Mutational analysis of a nanobody designed against ClpS

The chosen site on ClpS, the adapter protein of the ATP-dependent Clp protease, posed a problem of mixed chemistry. Its helical face placed nonpolar side chains among glutamates and an arginine, and the adjoining strand alternated charged and nonpolar residues. A binder had to cover the nonpolar surface without stranding the polar groups around it. All structures and binding effects described here were computed, and none was measured.

Target sequence: MSESQVKENIRPVLDIEPPRDYKVIYLNDEVTTYEFVIESLLNVFNYDEDDAREKSLEINDEGAGVVAVLPFEIAEQKGVEVLMSARNHGYPLEVKLESN

Starting nanobody sequence: QVQLVESGGGSVQAGGSLRLSCAASGSISSFYVLGWFRQAPGKEREGVAALIRESGGTYYADSVKGRFTVSLDNAKNTVYLQMNSLKPEDTALYYCAAIDKPLVDYSGGSAKVYWGQGTQVTVSA

Here is the predicted structure of the unmutated complex.
């Protein structure tokens, strides 16, 4: 039957493993306010207000919540931004990264 | 026990440049993140720039991207913030900050953030 050629640039792209993503995880605590968590989700992760409120409740109810899944360097950048902001406000919020 | 000491602040006209330095009393190699915050009069302290020591990755607030550069000199145990094209809105007390633990692989304990005392930057119109 007829030969078909797959373009070389398509094949190399299709054979590449996707970049490894990391979960950005907030850990619940009894001091960090809902307001801070909501604002961090809006400002750092571009949540809309309803999604940020829902995620904040999830973190409180479950003890932790995945707020984003991102390539490592972006996840690290955003996690560091939140952690430093939390400590700047005197909050003990912990932000962790785990491989997805 | 760890002390961070900022220097290099001062007054400059809009469009000017300043370089801030942050020297650590301990080895800077013991920190995971080194960064800069600022607090303008009547405002809360905000993040400006950060550097991840091992990877060399850098991060900037949108308001300073393209104008500010954070860098590290391991030999001098010092982190720098080069501030170009300064605007009156950049007027603030600038703090050096450091985080002692990586964020990957939860290992227990809280990450500590260490703060300097601040150096004043004033940009006149």
């Amino acid at each position: 039957m007829s030969e078909s050629q797959v373009k070389e640039n398509i094949r190399p792209v299709l054979d590449i493993e996707p970049p490894r993503d990391y979960k950005v995880i907030y850990l619940n605590d009894e001091v960090t306010t809902y307001e801070f968590v909501i604002e961090s989700l809006l400002n750092v992760f571009n949540y809309d207000e309803d999604d940020a409120r829902e995620k904040s409740l999830e973190i409180n109810d479950e003890g932790a919540g995945v707020v984003a899944v991102l390539p490592f360097e972006i996840a690290e950048q955003k996690g560091v931004e939140v952690l430093m902001s939390a400590r700047n406000h005197g909050y003990p919020l912990e932000v962790k990264l785990e491989s997805n | 026990q760890v002390q961070l000491v900022e220097s290099g602040g001062g007054s400059v006209q809009a469009g000017g440049s300043l370089r801030l330095s942050c020297a650590a009393s301990g080895s800077i190699s013991s920190f995971y993140v080194l960064g800069w915050f600022r607090q303008a009069p009547g405002k809360e302290r905000e993040g400006v720039a950060a550097l991840i020591r091992e990877s060399g990755g850098t991060y900037y607030a949108d308001s300073v991207k393209g104008r500010f550069t954070v860098s590290l000199d391991n030999a001098k145990n010092t982190v720098y913030l080069q501030m170009n094209s300064l605007k009156p809105e950049d007027t603030a007390l600038y703090y050096c900050a450091a985080i002692d633990k990586p964020l990957v692989d939860y290992s227990g304990g809280s990450a500590k953030v260490y703060w300097g005392q601040g150096t004043q930057v004033t940009v006149s119109a």

Residues are numbered sequentially along each chain, not by an antibody scheme. In the starting model, the binder's CDR1 and CDR2 loops met the target helix around Glu76 and Val80, its framework reached target Met84 and Asn88, and CDR3 spanned the helix and the strand bearing target Glu94 to Leu97. Each mutant was made from, and compared with, the running best, which was initially the starting nanobody.

(1) Val104 to Ile, in CDR3, scored level with the running best and was not kept. Both side chains rested against target Phe72 and Leu97, so the extra carbon was accommodated without reaching a new partner.

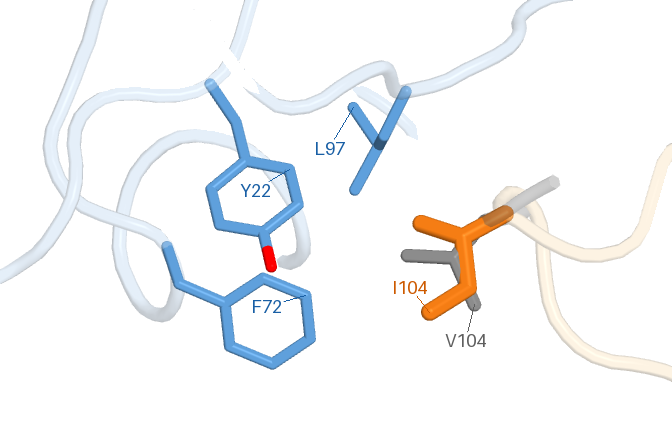
Val104 to Ile beside target Tyr22, Phe72 and Leu97, with the old side chain gray, the new orange and target residues blue, as in all close-ups. Only one of the repeated predictions is pictured each time, with dashes for its possible hydrogen bonds; some don't hold up in repeat predictions, and the text doesn't count them.

(2) Tyr32 to Phe in CDR1, together with Ser55 to Gly in CDR2, ranked worse and was discarded. Tyr32 had lain against target Glu76 and hydrogen-bonded to it, while Ser55 only grazed that residue. The mutant could not be placed reliably on the target. Loss of the tyrosine hydroxyl was a plausible cause, although the glycine might also have loosened CDR2.

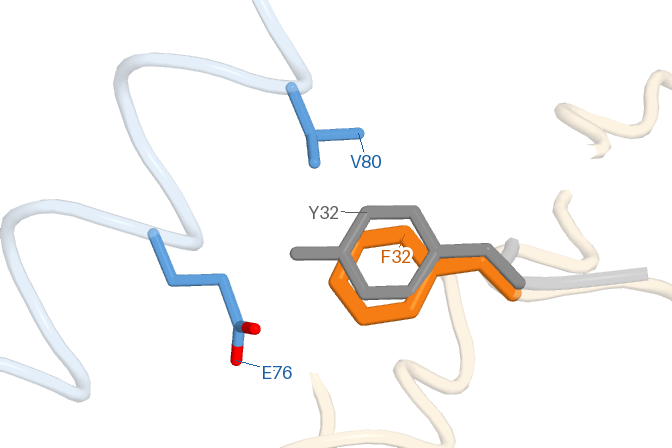
Tyr32 to Phe, with target Glu76 and Val80.

(3) Gly57 to Ser, in CDR2, ranked higher and became the running best. Neither residue touched the target consistently in this comparison, so the contacts did not explain the gain. Serine, being less flexible than glycine, may have steadied the loop.

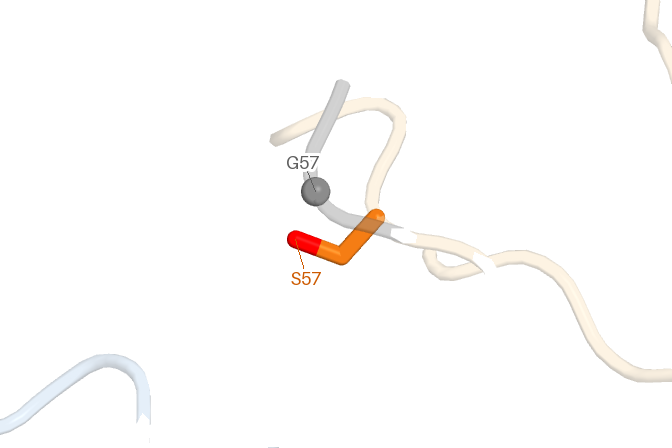
Gly57 to Ser, with no target residue near enough to be drawn.

(4) Pro102 to Asp, in CDR3, left the ranking essentially unchanged and was not retained. The proline had brushed target Lys96, but the aspartate formed no lasting contact despite its complementary charge. Binder Val104 picked up a contact with target Phe72, to no net benefit.

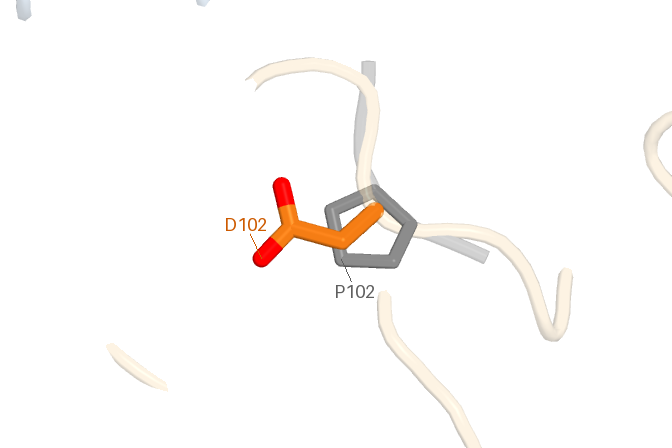
Pro102 to Asp, with no target residue within drawing range.

(5) The mutant combining Tyr32 to Leu in CDR1 with Ser110 to Asp in CDR3 scored far below the running best and was dropped. Tyr32 had covered target Glu76 and Val80, hydrogen-bonding to the former, and Ser110 had hydrogen-bonded to target Glu94. No dependable binding geometry emerged. Leucine has no side-chain donor and aspartate would be expected to repel Glu94, so either mutation could have been responsible.

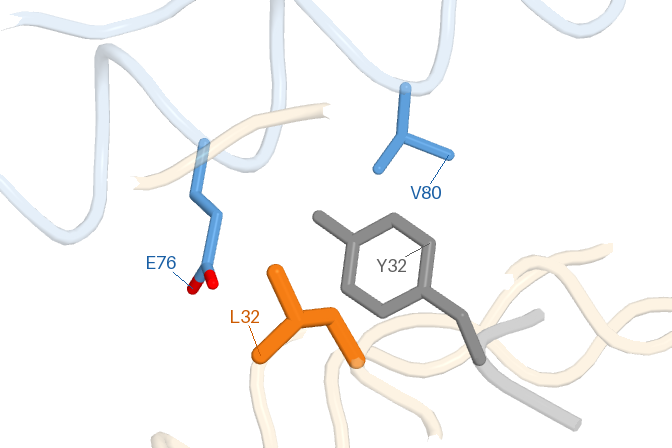
Tyr32 to Leu, with target Glu76 and Val80.

(6) Tyr59 to Lys, in CDR2, was expected to enhance affinity greatly, and this mutant became the running best. The tyrosine had leaned on target Gln77, whereas the lysine formed a salt bridge with target Glu81. A long, flexible cation apparently suited this acidic stretch of helix much better than an aromatic ring.

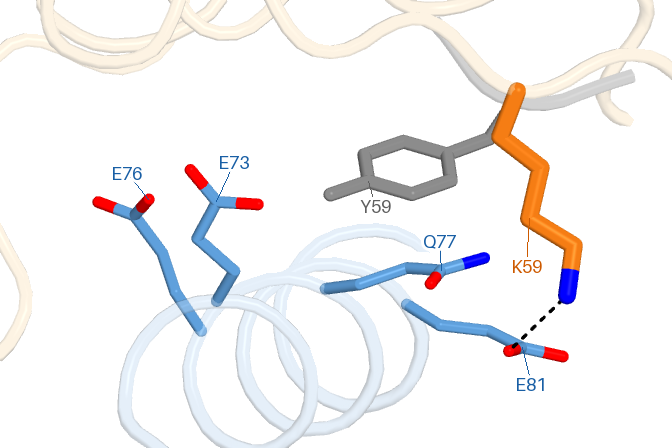
Tyr59 to Lys, with target Glu73, Glu76, Gln77 and Glu81.

(7) Tyr32 to Trp in CDR1, paired with Lys59 to Gln in CDR2, was computed to be strongly unfavorable and was rejected. The mutant's position on the target was uncertain. Glutamine could not reproduce the salt bridge to target Glu81, and the larger indole may have fitted poorly where tyrosine met target Glu76 and Val80. The two effects could not be separated.

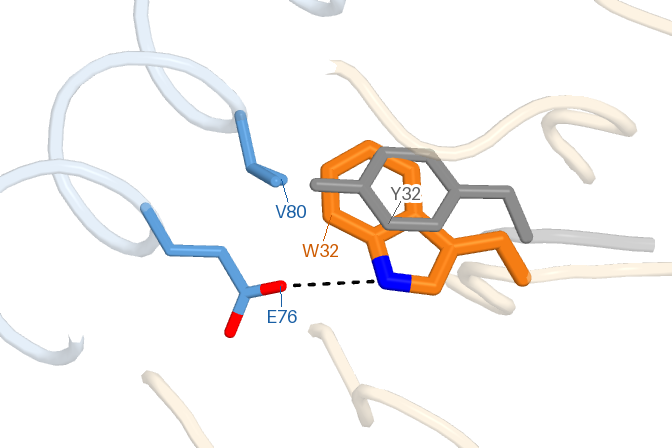
Tyr32 to Trp, with target Glu76 and Val80.

(8) With Tyr32 to Glu in CDR1 and Ile52 to Met in CDR2, the design ranked far lower, and neither mutation was kept. Binder Glu32 put a negative charge beside target Glu76, where there had been a hydrogen bond. Met52 preserved the isoleucine's contacts with target Glu76 and Val80 and added Gln77, while binder Val33 lost target Met84. Charge repulsion was the likeliest explanation, though methionine was not tested alone.

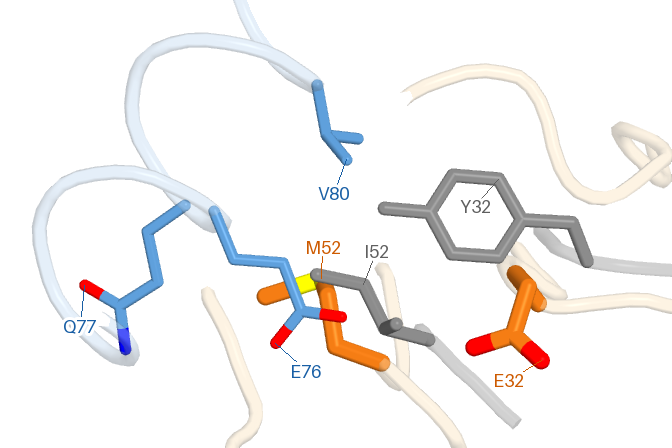
Ile52 to Met and Tyr32 to Glu, with target Glu76, Gln77 and Val80.

(9) Ile52 to Ala, in CDR2, was expected to reduce affinity sharply and was not adopted. Alanine still touched target Glu76 but no longer reached Val80, which binder Tyr32 also lost. A new contact between binder Ser55 and target Phe72 did not compensate. The isoleucine's bulk seemed to support a small nonpolar cluster against the helix.

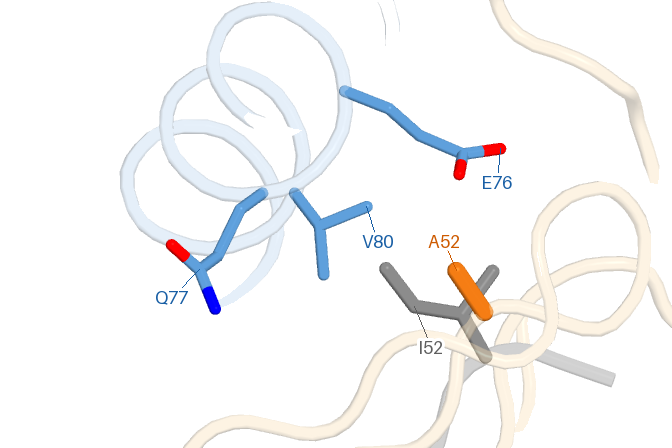
Ile52 to Ala, with target Glu76, Gln77 and Val80.

(10) The adjacent CDR3 mutations Ser110 to His and Ala111 to Asp together ranked much worse and were set aside. Ser110 had hydrogen-bonded to target Glu94, and Ala111 had sat against target Leu83 while its backbone bonded to target Arg87 and Glu94. The mutant could not be modelled convincingly in place. Added bulk, or a carboxylate near Leu83 and Glu94, may have disrupted this close approach.

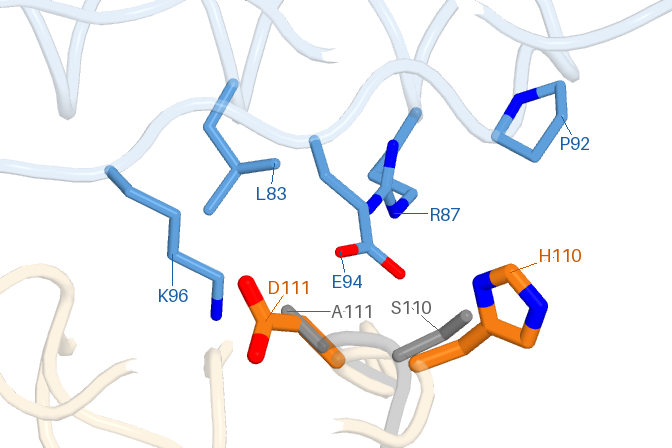
Ala111 to Asp and Ser110 to His, with target Leu83, Arg87, Pro92, Glu94 and Lys96.

(11) Ile99 to Trp, in CDR3, scored well below the running best and went no further. Isoleucine had rested on target Met84, whereas the tryptophan mutant had no well-defined binding mode. The rigid indole was probably too large for the space against the helix.

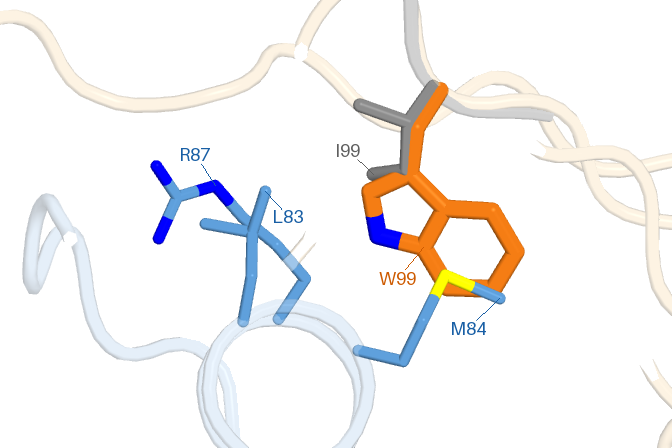
Ile99 to Trp, laid onto the earlier design's pose, with target Leu83, Met84 and Arg87.

(12) Ile52 to Pro, in CDR2, was computed to be highly unfavorable and was discarded. Proline held neither of the isoleucine's contacts with target Glu76 and Val80. Binder Tyr32 also lost target Val80, and binder Val33 lost target Met84. As with alanine, the loss spread to neighbors, perhaps aggravated here by a constrained backbone.

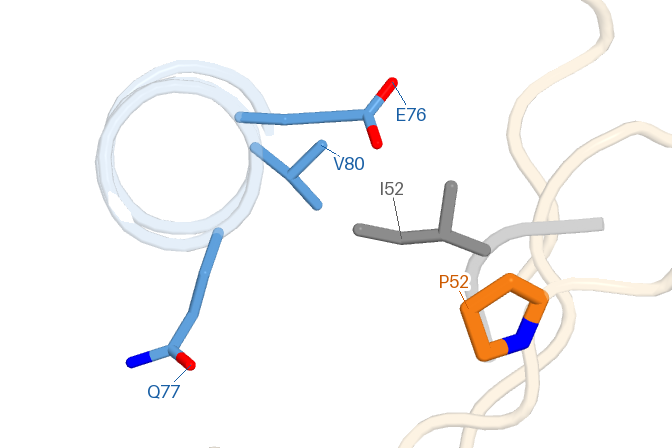
Ile52 to Pro, with target Glu76, Gln77 and Val80.

(13) Ile99 to Leu with Pro102 to Ser, both in CDR3, scored above the running best and replaced it. Position 99 shifted from target Met84 to Leu83, and Ser102 gave up the proline's glancing contact with target Lys96. Binder Val113 now met Met84 and binder Leu103 met Lys96, although binder Ile52 lost target Val80. The loop may have settled into a better fit, but neither mutation could be credited individually.

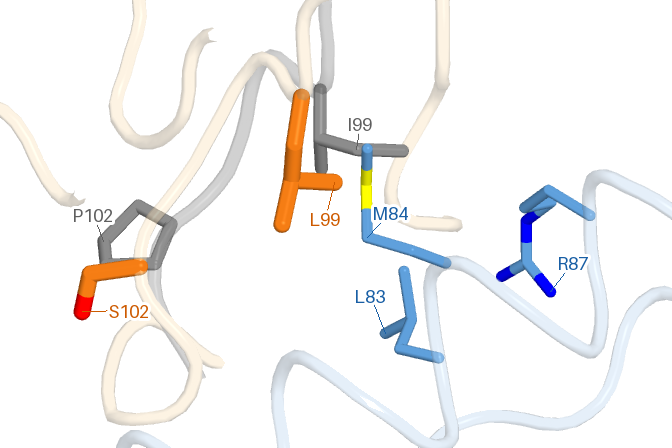
Ile99 to Leu and Pro102 to Ser, with target Leu83, Met84 and Arg87.

(14) Tyr106 to Met, in CDR3, ranked about the same and was not carried forward. The ring had lain along target Lys96, whereas methionine only skimmed target Lys96 and Glu98. Binder Leu103 also lost Lys96, while binder Glu44 gained a hydrogen bond to target His89. Either these changes offset one another or the ring contributed little.

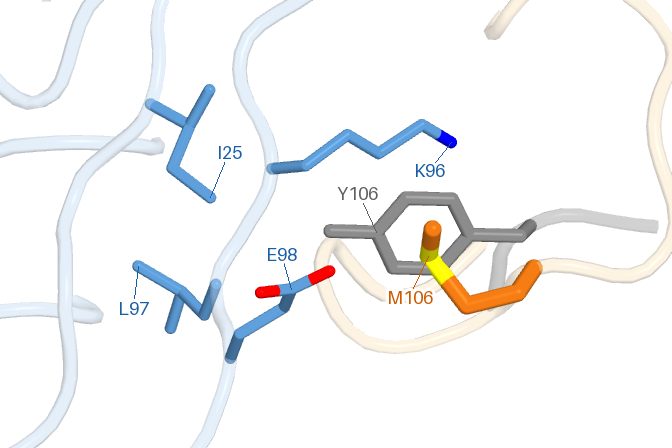
Tyr106 to Met, with target Ile25, Lys96, Leu97 and Glu98.

(15) Ser55 to Arg, in CDR2, was computed to be neutral, so serine stayed. Where serine had scarcely reached target Glu76, arginine formed a salt bridge with it and lay against both it and target Phe72. The contacts did not explain the lack of gain, though desolvating and ordering an arginine may have cost as much as it returned.

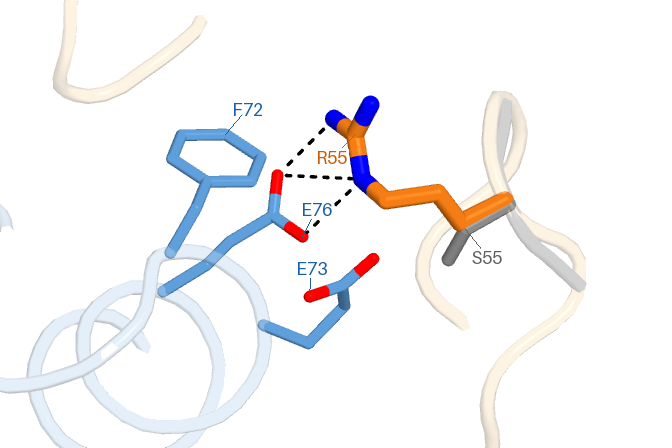
Ser55 to Arg, with target Phe72, Glu73 and Glu76.

(16) Lys101 to Glu with Leu103 to Ile, both in CDR3, scored on a par with the running best, which was retained. Glu101 removed a like-charge encounter with target Lys96 but found no partner. Ile103 kept the leucine's contacts with target Gly79, Val80 and Leu97, including the backbone hydrogen bond to Leu97, but lost Val95 and Lys96. Binder Val104 exchanged target Leu97 for Phe72, and binder Asp105 lost its backbone hydrogen bond to Lys96. Relief of repulsion may have balanced a looser hold on the strand.

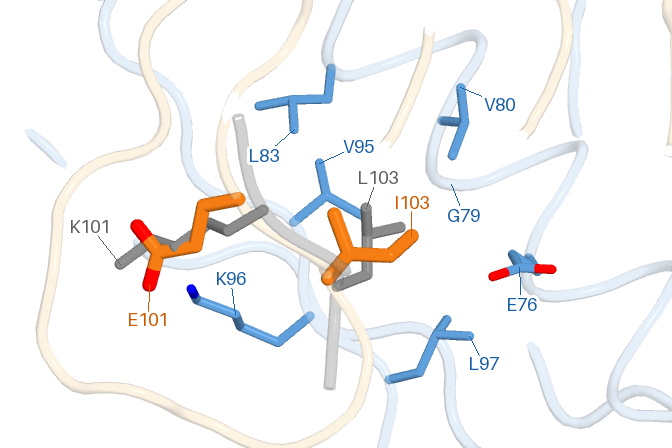
Leu103 to Ile and Lys101 to Glu, with target Glu76, Gly79, Val80, Leu83, Val95, Lys96 and Leu97.

(17) Tyr32 to Val in CDR1, combined with Leu103 to Phe in CDR3, ranked far worse and was rejected. Valine made only marginal contact with target Glu76 and Val80 and lacked the tyrosine's hydrogen bond. Phe103 kept the backbone bond to target Leu97 but traded target Val95 and Lys96 for Glu76 and Leu83, and binder Asp105 again lost its bond to Lys96. Similar strand losses had been tolerated in the preceding mutant, which pointed toward position 32 without excluding crowding by the phenyl ring.

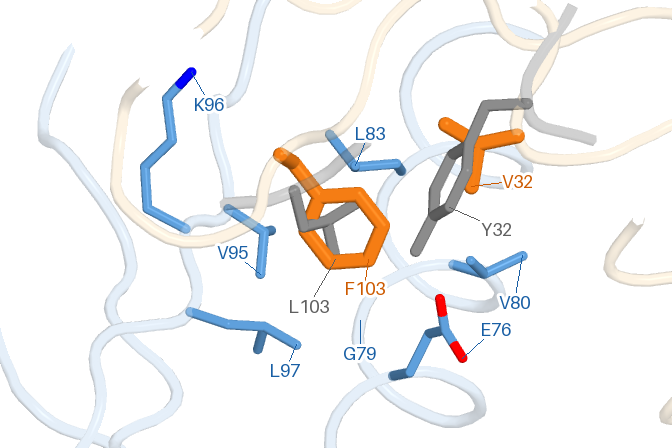
Leu103 to Phe and Tyr32 to Val, with target Glu76, Gly79, Val80, Leu83, Val95, Lys96 and Leu97.

(18) Ala111 to Tyr, in CDR3, was expected to reduce affinity severely and was not kept. The mutant could not be positioned with any certainty. Alanine's methyl group had fitted against target Leu83 while its backbone bonded to target Arg87 and Glu94, an arrangement that probably left no room for a ring.

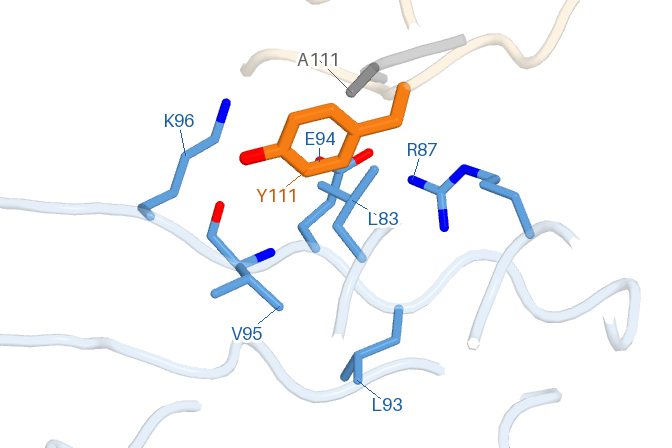
Ala111 to Tyr, laid onto the earlier design's pose, with target Leu83, Arg87, Leu93, Glu94, Val95 and Lys96.

(19) Leu99 to Met, in CDR3, made no appreciable difference to the ranking, and leucine remained. Methionine touched target Met84 as well as Leu83, the leucine's only partner. Unlike tryptophan, a flexible chain of moderate size appeared to fit, but its extra reach brought no advantage.

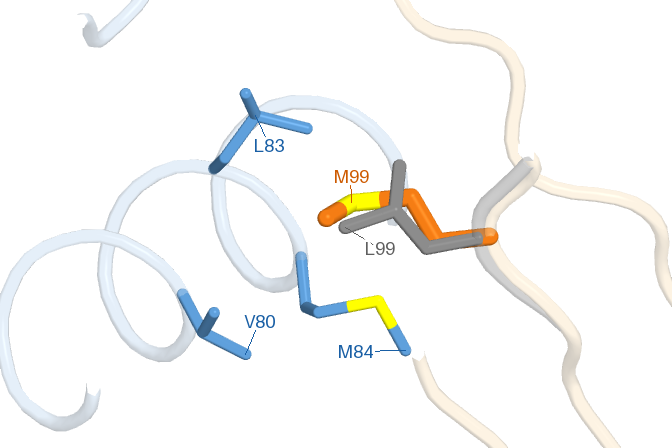
Leu99 to Met, with target Val80, Leu83 and Met84.

The best design overall was mutant 13, carrying Gly57 to Ser, Tyr59 to Lys, Ile99 to Leu and Pro102 to Ser. It ranked far better than the starting nanobody, and its interface was predicted with confidence. In this model binder Ser57 hydrogen-bonded to target Gln77, a contact not evident when the serine was introduced.

Final nanobody sequence: QVQLVESGGGSVQAGGSLRLSCAASGSISSFYVLGWFRQAPGKEREGVAALIRESGSTKYADSVKGRFTVSLDNAKNTVYLQMNSLKPEDTALYYCAALDKSLVDYSGGSAKVYWGQGTQVTVSA

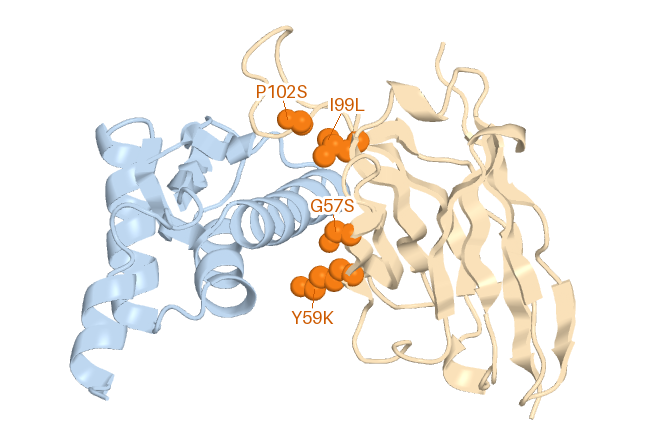
The whole final complex, with the target pale blue, the binder pale orange and the side chains that differ from the start as orange spheres.

Along the target helix, the predictions favored lysine at binder position 59, opposite target Glu81, and the bulk of isoleucine at 52, beside target Glu76. They also favored keeping Tyr32, which both hydrogen-bonded to Glu76 and covered target Val80. Every mutant lacking it ranked lower, although each carried a second mutation. Near target Leu83 and Met84, a medium-sized nonpolar residue such as leucine or methionine suited position 99. Binder Phe37, Arg45 and Trp115 met target Asn88 but were not varied.

Along the strand, the preferred models had an aliphatic residue at binder position 103, backbone-bonded to target Leu97, and small residues at 110 and 111, allowing hydrogen bonds to target Glu94 and Arg87. Positions 55, 102, 104 and 106 tolerated the single mutations tried, and extra contacts alone did not ensure a higher rank. The predictions argued against large rings at 99 and 111, against alanine or proline at 52 and, less certainly because those mutations came in pairs, against acidic side chains facing target Glu76 or Glu94.